# Nanobody substitutions against a bacterial thioredoxin

The target was thioredoxin from a Lentisphaerota bacterium: MASIKEWDVKSFEEATASGVALVDFFAVWCGPCKMMMSVLEEAVAEFDESQVKVGKINIDECRELAVQYGIRTIPTFILFKDGQVADKLIGVQSRKALTNMIAGALE

Starting nanobody, numbered sequentially along the chain: EVQLQASGGGFVQPGGSLRLSCAASGSSRRIGSVGWFRQAPGKEREFVSAISGSGSVYSYYADSVKGRFTISRDNSKNTVYLQMNSLRAEDTATYYCAPLVERPGSVTIEYWGQGTQVTVSS

Predicted complex (target, then binder):
Amino acid sequence: MASIKEWDVKSFEEATASGVALVDFFAVWCGPCKMMMSVLEEAVAEFDESQVKVGKINIDECRELAVQYGIRTIPTFILFKDGQVADKLIGVQSRKALTNMIAGALE
Amino acid sequence: EVQLQASGGGFVQPGGSLRLSCAASGSSRRIGSVGWFRQAPGKEREFVSAISGSGSVYSYYADSVKGRFTISRDNSKNTVYLQMNSLRAEDTATYYCAPLVERPGSVTIEYWGQGTQVTVSS
């Protein structure tokens, strides 16, 4: 069962280098970001750690990544496949939107 | 274009205090939610504090400034303040304020205005 880990720059780079990885960009002052945590937990529970690595990035602690990926609106979800950005969702999302995003990358 | 302007920076000794102001520049629009950020030379910009714009007032602080900094707003002056007490050398940075634009389901950080320099040195 996949779980959500908080990444720093190093662990983000390791996790997104290959395979399928989903990243939730957030900030502690972001209300919608807090709302999404339980939804994301439910969505990722449908998958195994061998299928997708899931992490969250605090944009205030990992500013370099926020700049690199142009994150100005949060929450933002970016899906990586084989080291490349494969999909992106901005704002609050349904559980189904997140599971469809992950499932699409596994095909 | 700059929409918010930070001011009130200066040179202060360790243990001293300073109050920064964040006010609209070139606009009569009421300031909504505001975030304070800072950037020291050679480092990435980091979050300092944020305050909500409407409804119940909520304030957030980075761990490094909790207990020392206080964010507040004065709606009659359309201004947000950052009161910085017990200042330390590591607080030396350019301080910026930015609108945090709240929409259903998201928050967007808008364009950064000019910063104000805070230097803490003996």
């Amino acid at each position: 069962m996949a779980s959500i880990k908080e990444w720093d720059v190093k662990s983000f780079e390791e996790a997104t280098a290959s395979g399928v990885a989903l990243v939730d960009f957030f900030a502690v002052w972001c209300g919608p970001c807090k709302m999404m945590m339980s939804v994301l937990e439910e969505a990722v529970a449908e998958f195994d750690e061998s299928q997708v690595k899931v992490g969250k990035i605090n944009i205030d602690e990992c500013r370099e990544l926020a700049v690199q990926y142009g994150i100005r609106t949060i929450p933002t979800f970016i899906l990586f496949k084989d080291g490349q950005v494969a999909d992106k969702l901005i704002g609050v999302q349904s559980r189904k939107a997140l599971t469809n995003m992950i499932a699409g990358a596994l095909e | 274009e700059v929409q918010l302007q930070a001011s009130g920076g200066g040179f202060v000794q360790p243990g001293g205090s300073l109050r920064l102001s964040c006010a609209a520049s070139g606009s009569s629009r009421r300031i909504g939610s505001v975030g304070w950020f800072r950037q020291a030379p050679g480092k990435e910009r980091e979050f300092v504090s944020a305050i909500s714009g409407s409804g119940s007032v909520y304030s957030y602080y980075a761990d490094s400034v909790k207990g020392r900094f206080t964010i507040s707003r004065d709606n009659s002056k359309n201004t947000v303040y950052l009161q910085m007490n017990s200042l330390r050398a590591e607080d030396t940075a350019t301080y910026y304020c930015a609108p945090l634009v709240e929409r259903p389901g998201s928050v967007t950080i808008e364009y950064w205005g000019q910063g104000t320099q805070v230097t803490v040195s003996s």

All structures and binding effects described here were predicted by computation, and none was measured.

## Mutant 1

The variant with Ser106Arg, Val107Thr, Thr108Val and Tyr111Phe in CDR3 was predicted to bind far worse than the starting design, the first incumbent. Val107 had rested against target Trp29 and Pro32 and shared a backbone hydrogen bond with target Ile74, while Thr108 had hydrogen-bonded to target Thr73. The mutant could not be placed reliably. Reversing the polarity of these two positions may have hurt, but no substitution was isolated.

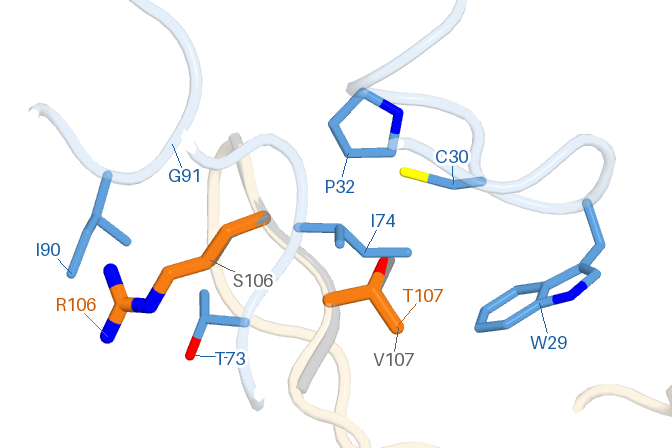
Val107Thr and Ser106Arg near target Trp29, Pro32 and Thr73, with old side chains gray, new ones orange and target residues blue. These views use one predicted model apiece and draw its polar contacts as dashes; the text goes by what most predictions agree on, which may be fewer bonds.

## Mutant 2

Swapped into the incumbent, Leu100Phe severely impaired modelled binding. Both side chains at this CDR3 position packed against target Trp29. Binder Tyr60 and Val107 gained contacts with target Lys34 and Cys30, respectively, while Thr108 lost its packing against target Thr73, suggesting that the larger ring shifted the fit.

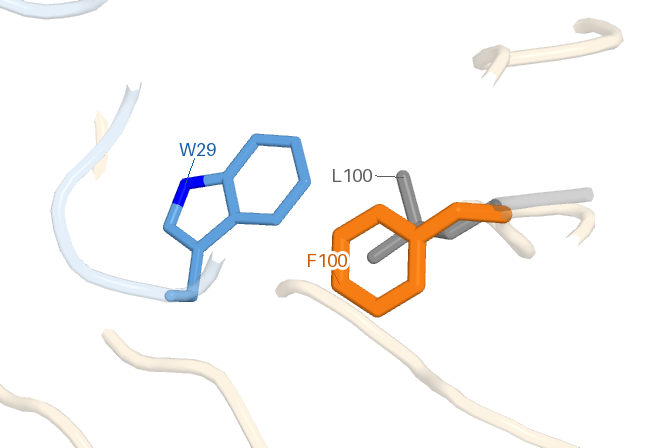
Leu100Phe beside target Trp29.

## Mutant 3

Ser56Arg counted as roughly neutral for predicted binding and was not kept. Neither residue at this CDR2 position touched the target consistently, which probably explained why the added charge mattered little.

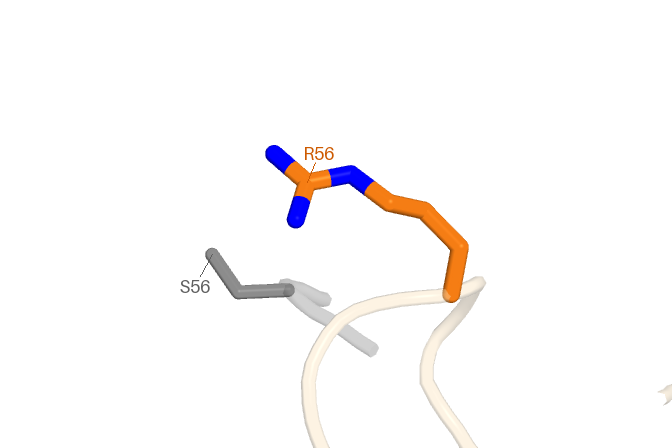
Ser56Arg, with the old binder laid onto the new pose and no target residue near enough to draw.

## Mutant 4

Introducing Arg29Gly, Ser56Gly, Val57Thr and Glu102Arg brought a decline in computed binding. The first three, in CDR1 and CDR2, had no stable target contact before or after. In CDR3, Arg102 only grazed target Gly31 and Pro32. Binder Glu44 no longer sat near the like-charged target Glu64, but Thr108 lost packing against target Thr73, which may have outweighed that relief.

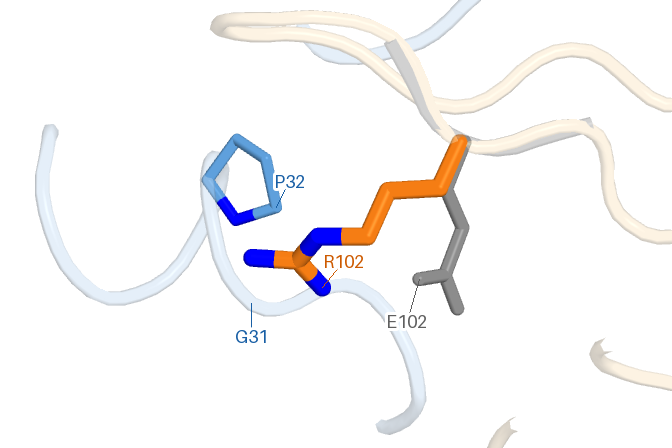
Glu102Arg near target Gly31 and Pro32.

## Mutant 5

The model indicated that Gly105Pro, Ser106Ile, Val107Ser and Glu110Arg greatly weakened the interface, leaving no dependable binding orientation. Gly105 in CDR3 had shared a backbone hydrogen bond with target Val92. Proline restricts the backbone and lacks an amide hydrogen, so it may have disrupted that pairing, while serine at 107 offered less nonpolar surface to target Trp29.

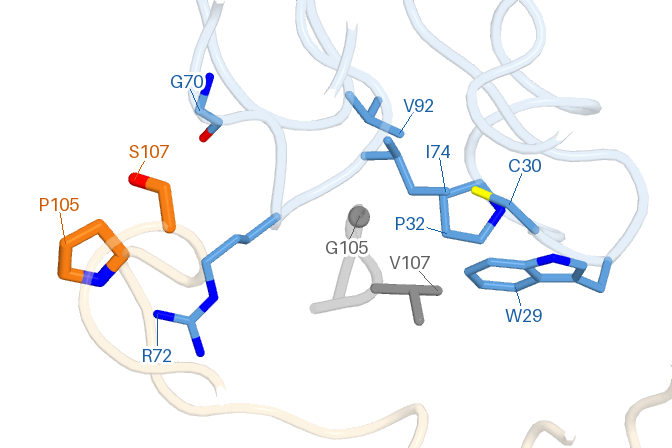
Val107Ser and Gly105Pro laid onto the earlier pose, near target Trp29, Pro32 and Val92.

## Mutant 6

Following Tyr58Thr and Leu100Phe, predicted binding was reduced. Position 58 in CDR2 made no lasting contact with either side chain, and Phe100 lay against target Trp29 as leucine had. The contacts did not explain the loss.

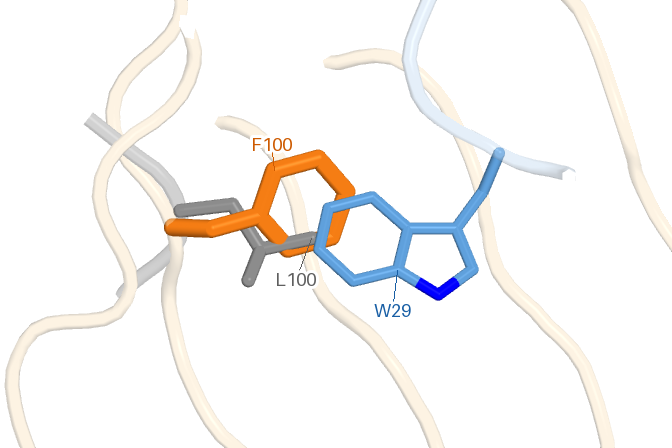
Leu100Phe with target Trp29.

## Mutant 7

The Ile109Asn variant was expected to bind far worse, and its position on the target was uncertain. Ile109 in CDR3 had packed against target Trp29 while its backbone hydrogen-bonded to target Arg72. Asparagine is similar in size but polar, so it probably suited the indole's surroundings poorly.

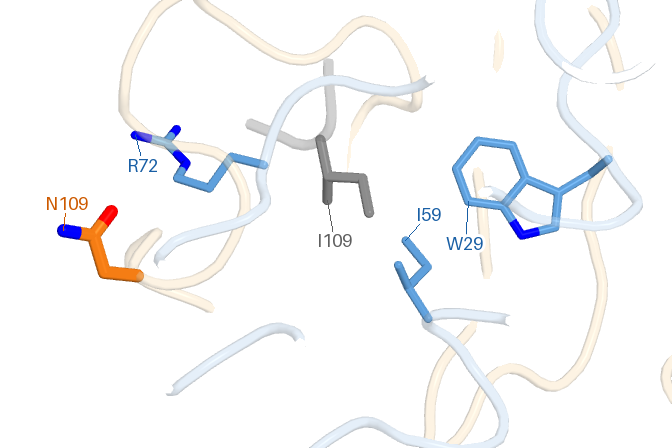
Ile109Asn laid onto the earlier pose, near target Trp29, Ile59 and Arg72.

## Mutant 8

Placed in the incumbent, Ser52Ile and Gly53Ser boosted predicted binding, and both were carried forward. Neither CDR2 position had made steady contact. Ile52 now reached target Trp29, while Ser53 remained uninvolved. Extra hydrophobic cover for the indole was the likeliest cause, although the substitutions were not tested separately.

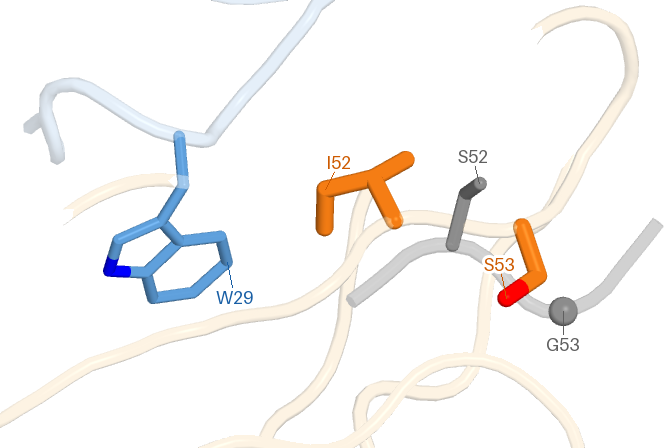
Ser52Ile and Gly53Ser near target Trp29.

## Mutant 9

Gly105Met, Ser106Ala, Ile109Leu and Tyr111Phe amounted to a heavy loss for predicted binding, and no reliable complex emerged. Tyr111 had no steady contact in this incumbent, but Gly105 and Ile109 had paired with the backbone of target Val92 and Arg72, respectively. Adding a side chain at one and moving the branch point at the other may have unseated the loop.

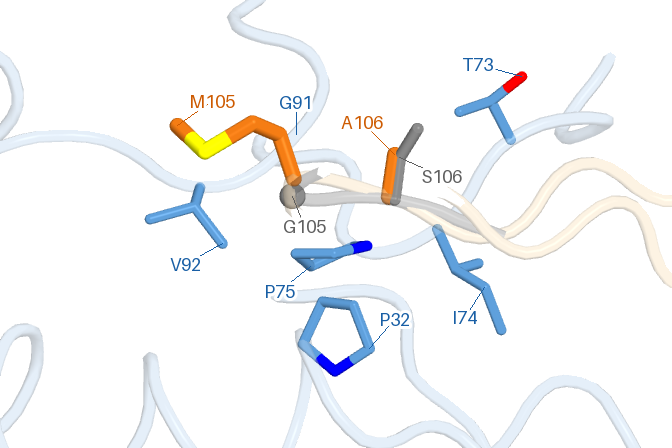
Gly105Met and Ser106Ala near target Pro32, Thr73 and Val92.

## Mutant 10

Introducing Leu100Ser and Gly105Arg produced a steep decline in modelled binding, with no trustworthy placement. Serine removed the hydrophobic side chain that had met target Trp29, and arginine added bulk and charge where glycine had bonded to target Val92. Either could have been responsible.

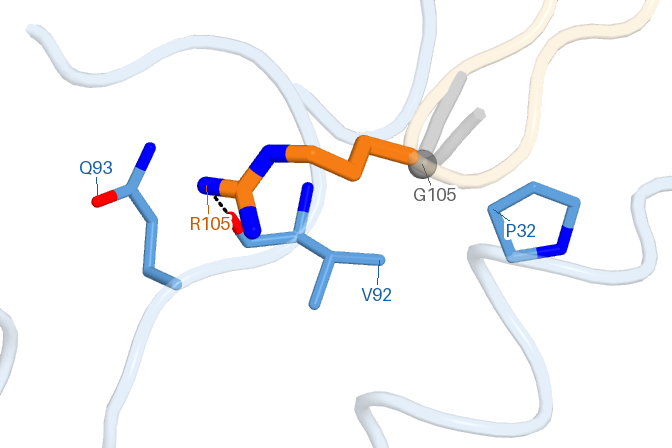
Gly105Arg near target Pro32, Val92 and Gln93.

## Mutant 11

According to the model, Ser106Gly, Thr108Ile, Ile109Leu and Glu110Tyr weakened the interface drastically, and the new contacts could not be established. Ser106 and Glu110 had touched the target only lightly. Likelier causes were removal of the hydroxyl from Thr108, which had hydrogen-bonded to target Thr73, and the altered shape of residue 109 beside target Trp29.

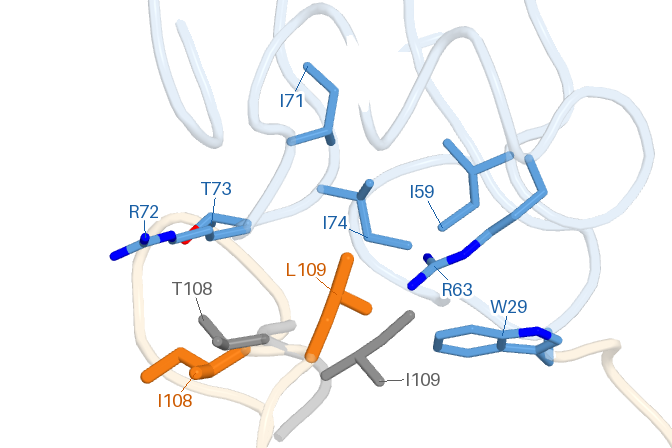
Ile109Leu and Thr108Ile near target Trp29, Arg72 and Thr73.

## Mutant 12

After Thr108Tyr, computed binding was sharply reduced. Tyrosine kept the packing against target Arg72 but lost the hydrogen bond to target Thr73, and new packing between framework Glu44 and target Arg63 did not compensate. The site appeared to need a hydroxyl close to the backbone, whereas tyrosine holds one at the far end of a ring.

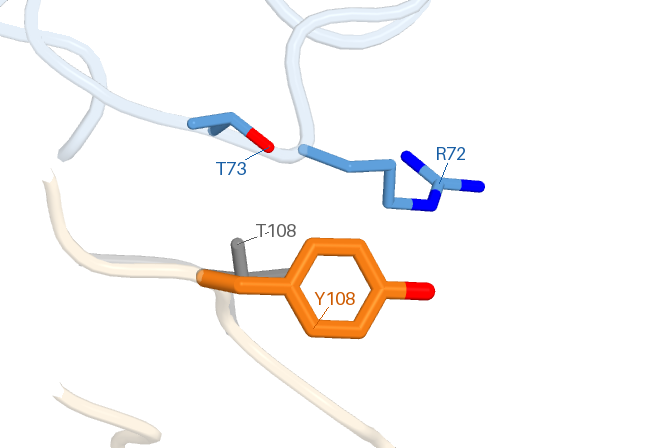
Thr108Tyr beside target Arg72 and Thr73.

## Mutant 13

The variant with Gly105Tyr, Val107Tyr, Glu110Arg and Tyr111Met was predicted to bind much worse and had no well-defined pose. Gly105 and Val107 had lain close enough to pair with the backbone of target Val92 and Ile74, respectively. Two large rings plausibly prevented that approach.

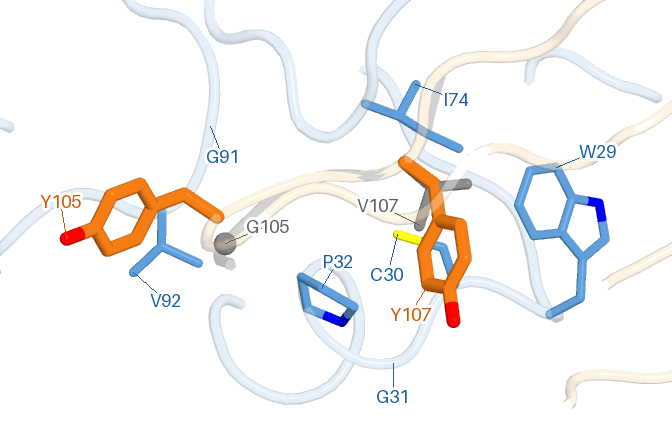
Val107Tyr and Gly105Tyr near target Trp29, Ile74 and Val92.

## Mutant 14

Swapped into the incumbent, Ser106Trp badly impaired predicted binding. Serine had brushed target Pro32, Thr73, Ile74, Pro75 and Gly91, and tryptophan packed against target Thr73. No contact elsewhere was lost, but the indole may have been too bulky for such close surroundings.

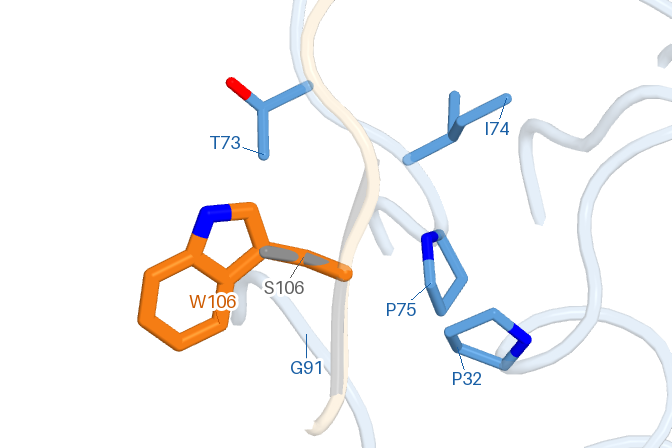
Ser106Trp among target Pro32, Thr73, Ile74, Pro75 and Gly91.

## Mutant 15

Ser106Asn was a winner for predicted binding and joined the incumbent. Asparagine turned serine's glancing contacts into packing against target Thr73. Since tryptophan had reached the same residue, the benefit probably came from doing so with a compact, polar side chain.

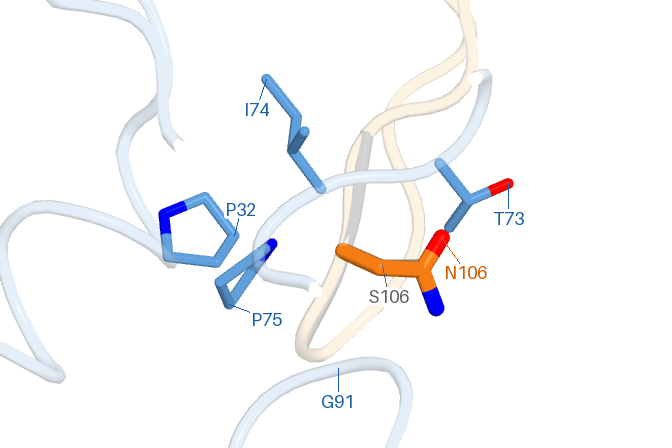
Ser106Asn among target Pro32, Thr73, Ile74, Pro75 and Gly91.

## Mutant 16

Introducing Leu100Phe into the updated incumbent gave a decline in expected binding. The ring replaced leucine against target Trp29, with no other change in contacts to account for the result.

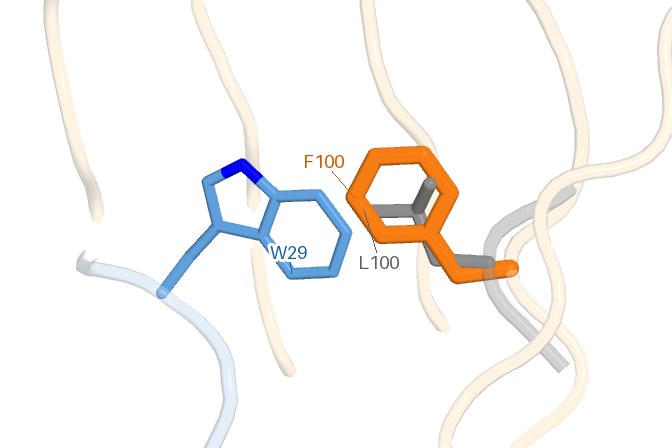
Leu100Phe next to target Trp29.

## Mutant 17

The model indicated that Ser56Arg, Tyr58Thr, Leu100Phe and Glu110Gly strengthened the interface, and all four were carried forward. Positions 56 and 58 still lacked stable contacts, and Phe100 met target Trp29. Glu110 had only skimmed target Arg72, whereas the Gly110 backbone hydrogen-bonded to it. Binder Tyr111 lost a hydrogen bond to target Arg63.

The other three substitutions had brought no gain in earlier mutants, so glycine's flexibility may have let the loop settle and accommodate the ring. However, Glu110Gly was never tested alone.

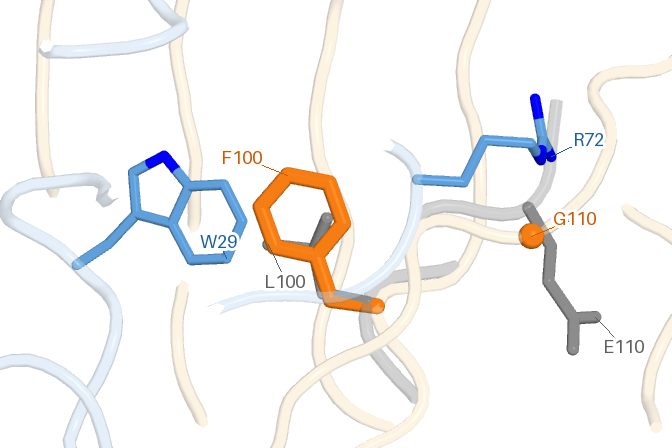
Leu100Phe and Glu110Gly with target Trp29 and Arg72.

## Mutant 18

Following Ile52Thr, Asn106Ser, Val107Pro and Thr108Ile, predicted binding was greatly reduced, and no convincing complex formed in the model. All four original residues had contacted the target. Proline may have broken the backbone pairing with target Ile74, while the other substitutions disturbed contacts with target Trp29 and Thr73.

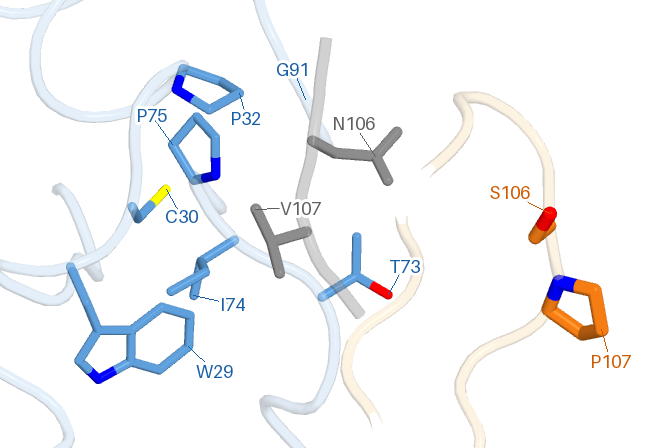
Val107Pro and Asn106Ser laid onto the earlier pose, near target Trp29, Thr73 and Ile74.

## Mutant 19

The variant with Ile52Thr, Asn106Ser, Thr108Ile and Gly110Asp was computed to bind far worse. Residue 52 lost its packing against target Trp29, and residues 106 and 108 kept only faint contact with target Thr73. Asp110 made no steady contact, and Ile109 lost one of its hydrogen bonds to target Arg72. Binder Tyr60 lost its hydrogen bond to target Lys34, while framework Arg45 pressed against the like-charged target Arg63. The damage was probably cumulative.

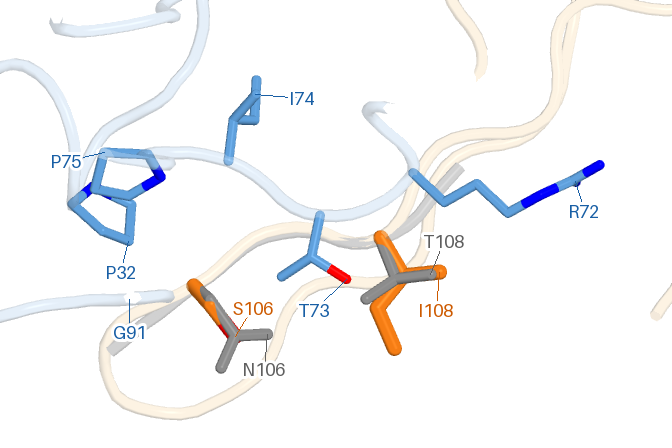
Asn106Ser and Thr108Ile near target Pro32, Arg72 and Thr73.

## The best design and what the target favored

Mutant 17 was the best design, predicted to bind far better than the start. It carried Ser52Ile, Gly53Ser, Ser56Arg, Tyr58Thr, Leu100Phe, Ser106Asn and Glu110Gly.

Final sequence: EVQLQASGGGFVQPGGSLRLSCAASGSSRRIGSVGWFRQAPGKEREFVSAIISSGRVTSYYADSVKGRFTISRDNSKNTVYLQMNSLRAEDTATYYCAPFVERPGNVTIGYWGQGTQVTVSS

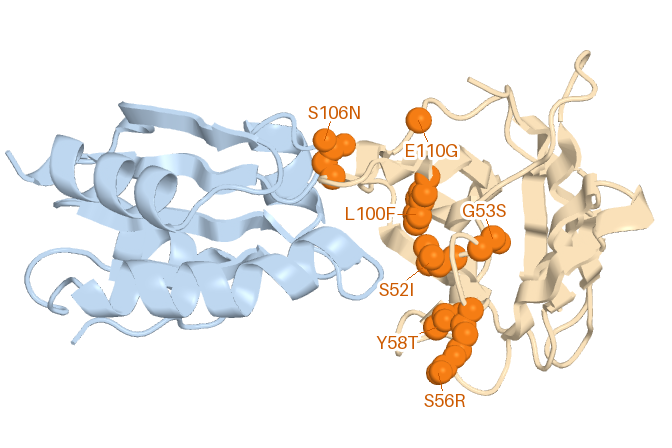
The final complex, with the target pale blue, the binder pale orange and side chains that differ from the start as orange spheres.

The predictions favored surrounding target Trp29 with hydrophobic and aromatic side chains, here binder Phe47, Ile52, Tyr60, Phe100, Val107 and Ile109. Leucine was the safer choice at 100, since phenylalanine succeeded only in the combination that included Gly110.

They also favored a CDR3 lying close along the target, with Gly105, Val107 and Ile109 bonded to the backbone of target Val92, Ile74 and Arg72, respectively, and Gly110 adding a bond to target Arg72. Target Thr73 was best served by the compact polar residues Asn106 and Thr108.

Single substitutions argued against large aromatics at binder positions 106 and 108 and a polar amide at 109. Every mutant that replaced Gly105 or Val107 was also predicted to bind far worse, although those substitutions always came with others.